A binder for this site on the DUF4031 domain-containing protein has a mixed surface to satisfy. Nonpolar side chains lie among charged ones across helices, strands and loops, so covering a greasy patch can also mean taking water away from a charge.

Target sequence: MTVYVDDMYRYQVGRLGRMKMSHLIADTTDELLAMVRAIGVNPKWIQHAGTGDEHFDIALSKRAAAIAAGAVPVTYRQCGAMNKRRKVTGSLGSPNDAIEWLENFVAGRRKSRAPASITPVSPNNSS

Starting minibinder, 66 residues: QLYRFTQWQLKPIFTFLKLEPPLAEDAEEEDDPAAGGPPITTPFKFTDEQIARIRLFFGDERLVPV

In silico complex, binder last:
């Protein structure tokens, strides 16, 4: 079971009136729903259920509860990188290499726009 | 031109552009037994160069004009 909660509460964009909100994400929908039940967040607030954008917005006290229940704290940037990785690959992956993954993905898009291989040794589709 | 984003949409954009959003200034009042919430959209202004990079990497559909 792996659930992650970021530190968006630190930033102005995380405000909801007087509350400071963070994003809660998980490797699977079932893990995410189990966490919100455990910390007392209404599951009706799920955003984009079943998609690569699936998450909850949770207030600071619920963030603390999530961490106490086993959620892994991540940074704003790690969460953003993990979000993009899930949308591209289907998996959040580890927060520890998420920013590096994103940097490589951006650089790799430059490489994927390079000319397709025309060498006969490519076992792939473009021979 | 101003574009409208949710908090969720802004996070990968700030991450991609290597920007840190402004820190919150207000003291927080934390309470709430129903502590999930709906997404909030906000207008946000990026430079023309940043908009071009957002369009190229995230697609035109991310850029919803105010």
């Amino acid at each position: 079971m792996t659930v992650y909660v970021d530190d968006m509460y630190r930033y102005q964009v995380g405000r909801l009136g007087r509350m400071k909100m963070s994003h809660l994400i998980a490797d699977t929908t079932d893990e995410l729903l189990a966490m919100v039940r455990a910390i007392g967040v209404n599951p009706k607030w799920i955003q984009h259920a079943g998609t690569g954008d699936e998450h909850f917005d949770i207030a600071l006290s619920k963030r603390a509860a999530a961490i106490a229940a086993g959620a892994v704290p991540v940074t704003y940037r790690q969460c953003g990188a993990m979000n993009k990785r899930r949308k591209v690959t289907g998996s959040l992956g580890s927060p520890n290499d998420a920013i590096e993954w994103l940097e490589n993905f951006v650089a790799g898009r430059r490489k994927s726009r390079a000319p397709a291989s025309i060498t006969p040794v490519s076992p792939n589709n473009s021979s | 031109q101003l574009y409208r984003f949710t908090q969720w949409q802004l996070k990968p954009i700030f991450t991609f552009l290597k920007l840190e959003p402004p820190l919150a200034e207000d003291a927080e009042e934390e309470d709430d037994p129903a502590a999930g919430g709906p997404p909030i959209t906000t207008p946000f202004k990026f430079t023309d160069e940043q908009i071009a990079r957002i369009r190229l990497f995230f697609g035109d559909e991310r850029l919803v004009p105010v």

All structures were generated by a model, and the effects on binding were predicted from them rather than measured.

Trial 1 applied Q7I+A27D to the starting binder, the first working design, and predicted affinity held level. Q7, in the binder's first helix, had hydrogen-bonded to the backbone of target V13 and R15. Isoleucine cannot do that, but it kept the contact with target M8 and rested against V13, which may have compensated. Binder D27 only grazed the target. Neither swap was kept.

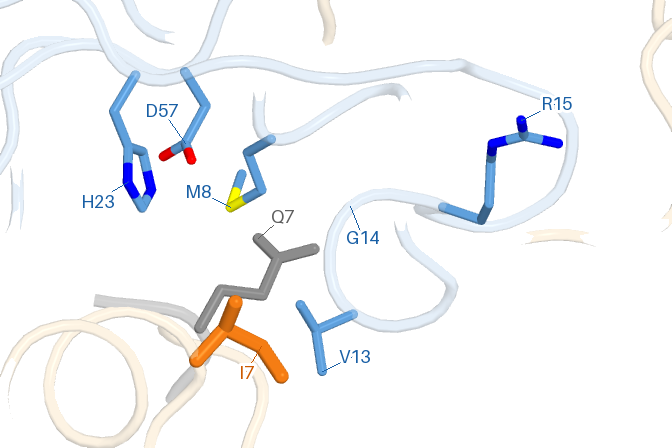
Q7I near target M8, V13 and R15, with the old side chain gray, the new one orange and target residues blue. In every panel, a dashed line is a polar contact in that particular model; the text counts only contacts that most of the models share.

Trial 2, D31S+F57V, was expected neither to help nor to hurt, and was set aside. In the binder's second helix, the smaller V57 still met target F105 and V106, lost R109 and gained a backbone hydrogen bond to K84. Binder S31 gave up only a faint contact with target S61.

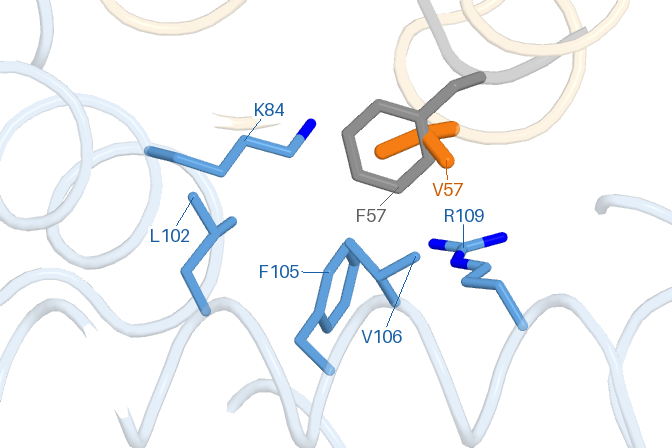
F57V beside target K84, F105, V106 and R109.

In trial 3, W8L+T15Y was predicted to weaken binding and was dropped. Binder W8 had lain against target H23, I25, H55 and N83 and hydrogen-bonded to D53, while binder T15 met target R77 and L102. The variant could not be placed reliably. Leucine lacks the indole's broad face and NH donor, and tyrosine may have been too bulky, so either could have been responsible.

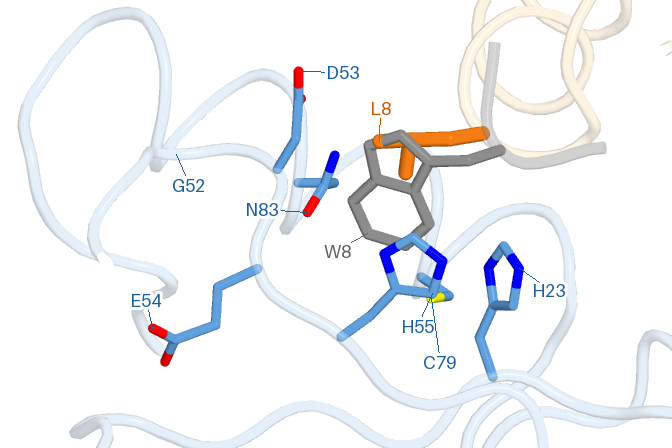
W8L among target H23, D53, H55 and N83.

Trial 4 tested F58W alone, with no real change in predicted binding. Either ring only skimmed target K84, suggesting that the extra aromatic surface had little to cover. A salt bridge appeared between binder E61 and target K87 without evident benefit, and F58 stayed.

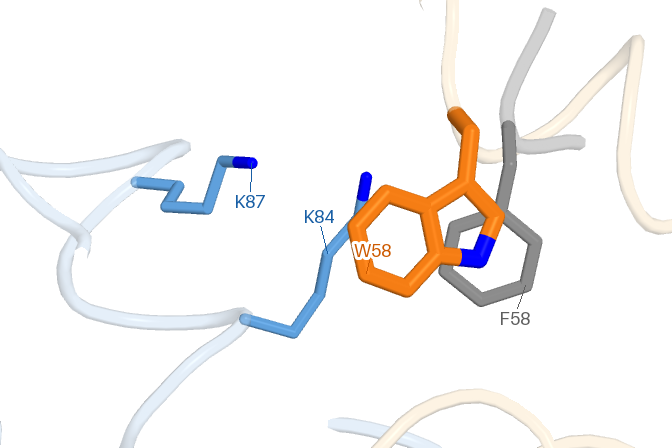
F58W near target K84 and K87.

For trial 5, D26R+E29L, predicted affinity was about the same. In the binder's long loop, R26 made a backbone hydrogen bond to target K20, while L29 found no lasting partner. The working design was unchanged.

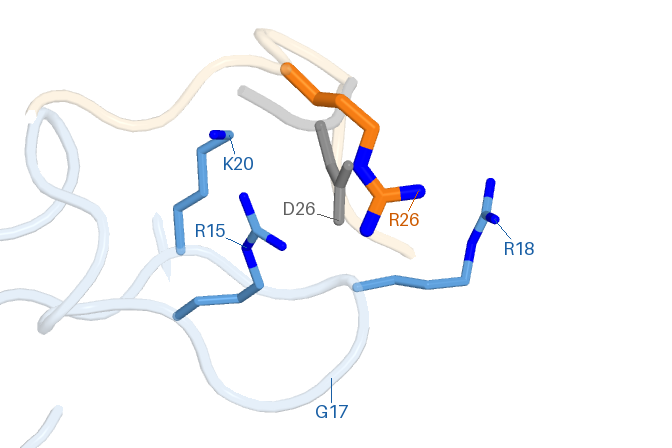
D26R near target R15, R18 and K20.

Trial 6, E30A+R62W, came out neutral for predicted binding and was not adopted. Binder A30 settled against target R18 with a hydrogen bond between their backbones, and W62 removed a positive charge from near target K87. Both looked favorable, but binder P39 lost target Q47, and the contacts showed no clear reason for the flat result.

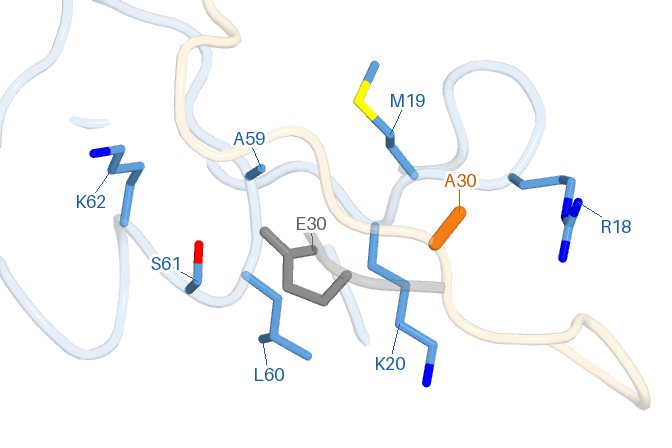
E30A beside target R18, M19 and K20.

With L23F+E28F in trial 7, predicted affinity was far lower, and the pair was discarded. Binder L23 had fitted against target R10 and Y11, whereas binder E28 hardly reached target R18. No dependable bound arrangement emerged. A rigid ring at the more engaged position 23 was a plausible cause, though it was not tested alone.

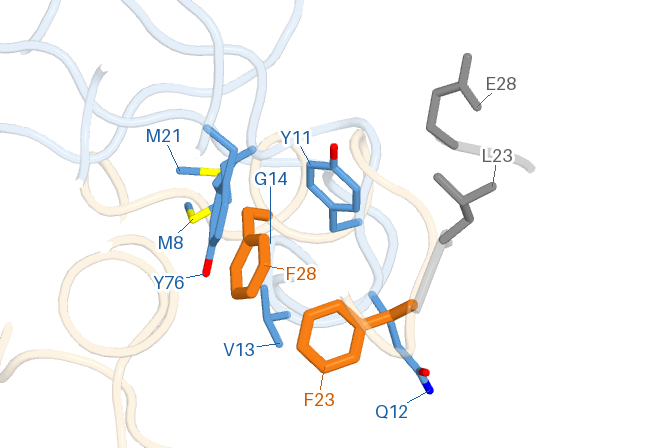
L23F+E28F laid onto the working design's pose, near target Y11, Q12, V13 and Y76.

Trial 8, K11R+A24G, was expected to hurt greatly and was rejected. Binder K11 had formed a salt bridge with target D6 and a hydrogen bond with H23, its chain lying along Y76, C79 and G80. Binder A24 had paired its backbone with that of target R10. The variant's placement was uncertain: arginine's wide head may have fitted poorly, or glycine may have loosened the loop.

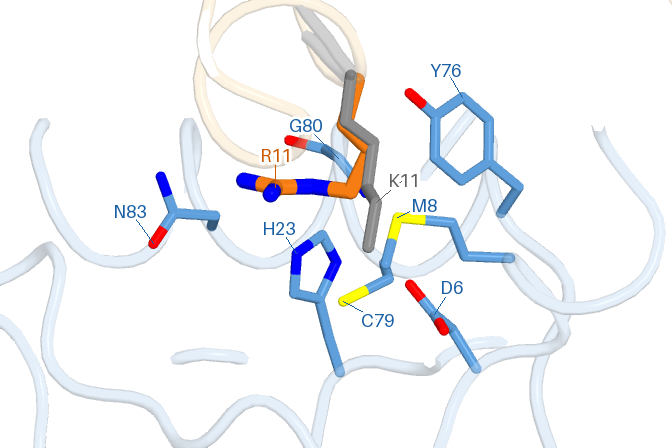
K11R among target D6, H23, Y76 and C79.

In trial 9, D26K+E30A left predicted affinity where it was. Binder A30 again leaned on target R18, and binder K26 had no persistent contact. This acidic stretch of loop seemed to contribute little, and neither swap was retained.

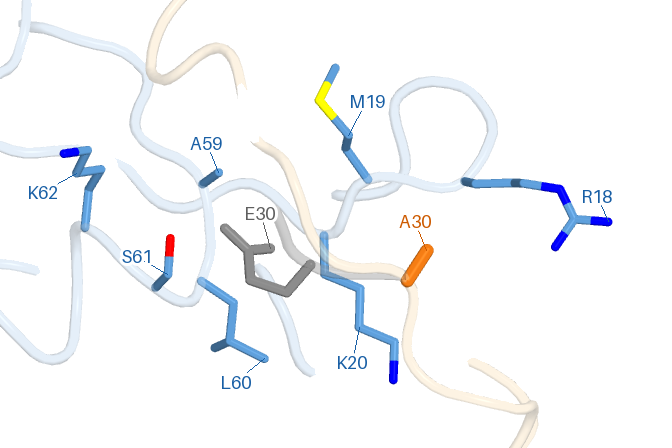
E30A with target R18, M19 and K20.

Trial 10, K11L+F57I, was predicted to weaken binding and was not kept. It removed the amine that had engaged target D6 and H23, along with the ring that had covered target K84, F105, V106 and R109. Without a trustworthy model of the complex, the loss could not be assigned to either swap.

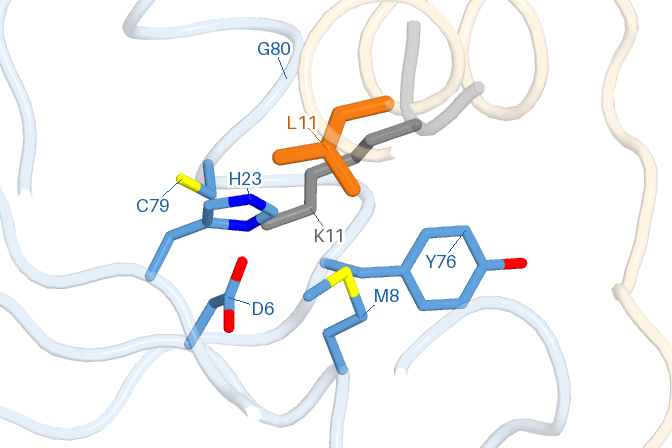
K11L among target D6, H23, Y76 and G80.

Trial 11, E28K+P33V, made little difference to expected binding. Both binder positions had been marginal: K28 now brushed target K20 instead of R18, and V33 held no contact. Binder P38 and P39 also came away from target W45 and Q47, suggesting that those contacts mattered little. The working design stood.

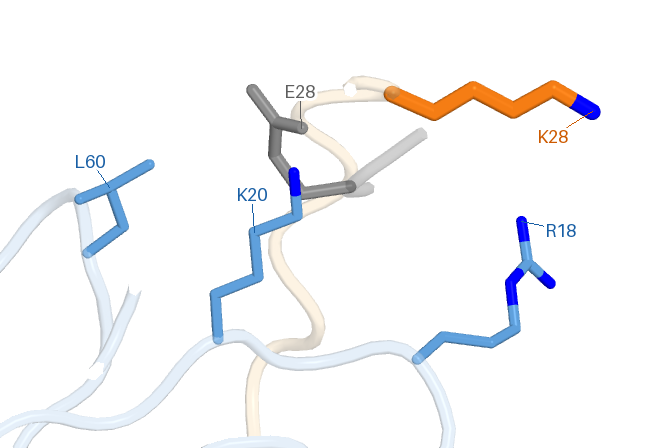
E28K near target R18, K20 and L60.

After K18R in trial 12, predicted affinity was essentially unchanged, so lysine remained. Binder K18 had been at the edge of target R77 and E103, and arginine formed a salt bridge with E103. Ion pairs at an interface's rim compete with water, which may explain the lack of gain.

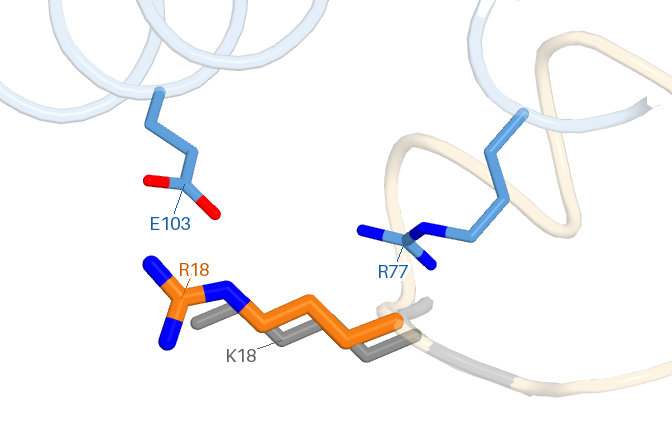
K18R beside target R77 and E103.

Trial 13, A35I+F57I, was predicted to strengthen binding and became the working design. Binder I35 exchanged alanine's contacts with target A59 and K62 for nonpolar packing against M19. Binder I57 kept target V106 and R109 and gained a backbone hydrogen bond to K84, while binder P12 met target G80 and N83. Neither swap could be credited alone, but the result made K11L the likelier culprit in trial 10.

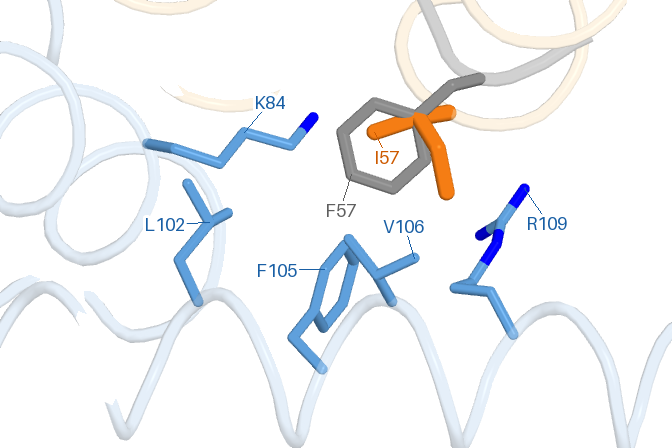
F57I beside target K84, F105, V106 and R109.

Trial 14 added F16E, and predicted affinity was higher. At the end of the binder's first helix, F16 had touched target V106. Glutamate instead formed salt bridges with target K84 and R109 and lay against L102. An acid apparently suited this basic neighborhood better than a ring did, and the swap was carried forward.

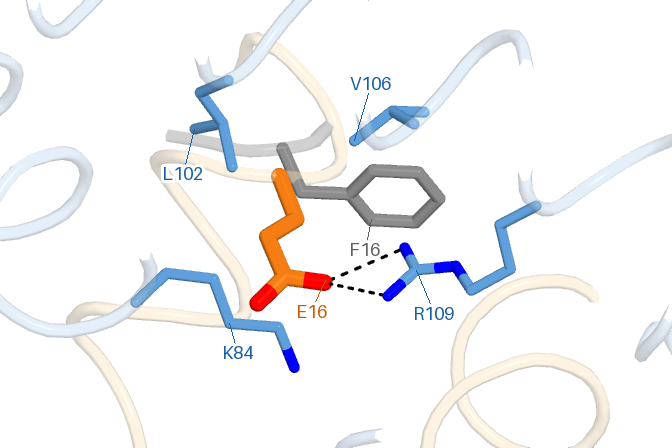
F16E among target K84, L102, V106 and R109.

In trial 15, F44E+G59K was predicted to weaken binding sharply and was discarded. F44, on a binder strand, had covered target V13, while binder G59 had no regular partner. The variant gave no reliable complex. A carboxylate against valine could be costly, and replacing a loop glycine could strain the binder's fold, but the trial did not separate these possibilities.

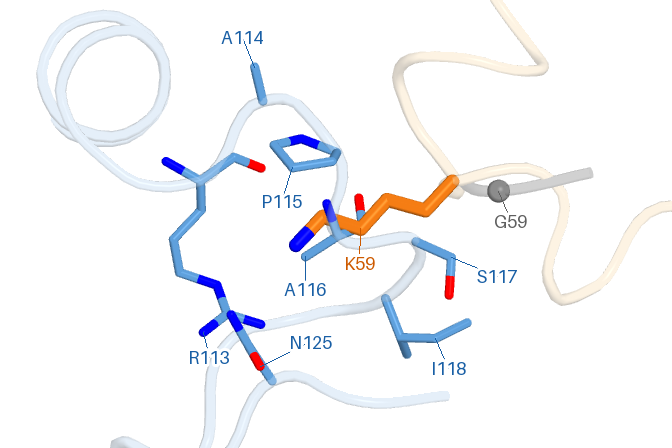
G59K laid onto the working design's pose, near target R113, A114 and P115.

Trial 16, K11M+K18N, had about the same predicted affinity as the working design, which was retained. Binder M11 lost the polar bonds to target D6 and H23 but still lay along H23, Y76, C79 and G80 and reached N83. At binder position 18, a salt bridge to target E103, present in this working design, gave way to a hydrogen bond with R77. Beside the arginine and leucine variants, this suggested that a slender, unbranched chain mattered more than charge at position 11.

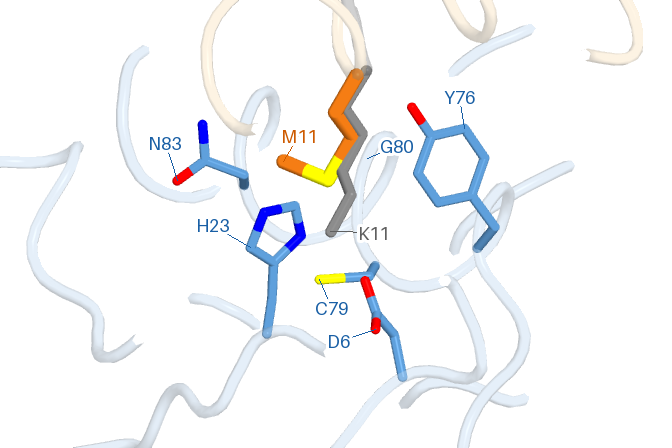
K11M among target D6, H23, Y76 and N83.

Trial 17, T42I+L56E, was expected to help, and both swaps were kept. Neither binder position had held a stable contact before. I42 now pressed against target V13, while E56 came just within reach of target R113. Binder Q7 gained target L16 but lost its hydrogen bond to R15, which binder A24 now touched. Better burial of target V13 and an acid near a basic patch could each have contributed.

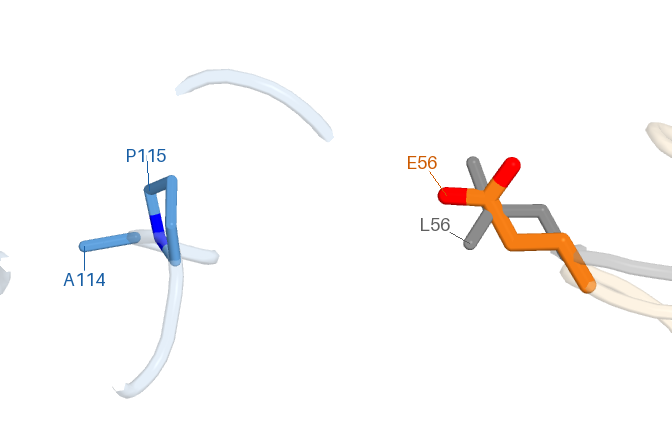
L56E near target A114 and P115.

The best design overall carried F16E+A35I+T42I+L56E+F57I. Its interface was modelled with confidence, and its predicted affinity was far higher than that of the start.

Final sequence: QLYRFTQWQLKPIFTELKLEPPLAEDAEEEDDPAIGGPPITIPFKFTDEQIARIREIFGDERLVPV

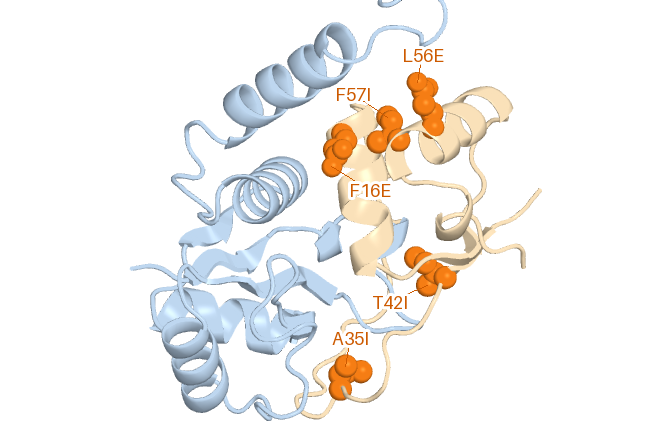
The final complex, with the target pale blue, the binder pale orange and side chains that differ from the start as orange spheres.

The predictions favored a binder anchored by its first helix. That meant tryptophan at position 8 against target H23, D53 and H55, an unbranched lysine or methionine at 11 along target Y76 and C79, and an acid at 16 between target K84 and R109. Only the last of these was isolated by a single swap. Binder residues 20 to 24 held target R10 to Q12 through packing and backbone hydrogen bonds. Nonpolar side chains suited binder positions 42 and 44 over target V13, 35 beside target M19, and 57 against target V106.

Changing charges along binder residues 26 to 31 brought no predicted gain. The swaps to avoid, each seen only as part of a pair, were leucine at 8, arginine or leucine at 11, phenylalanine at 23 and an acid at 44, with their partners T15Y, A24G, E28F and G59K also still suspect.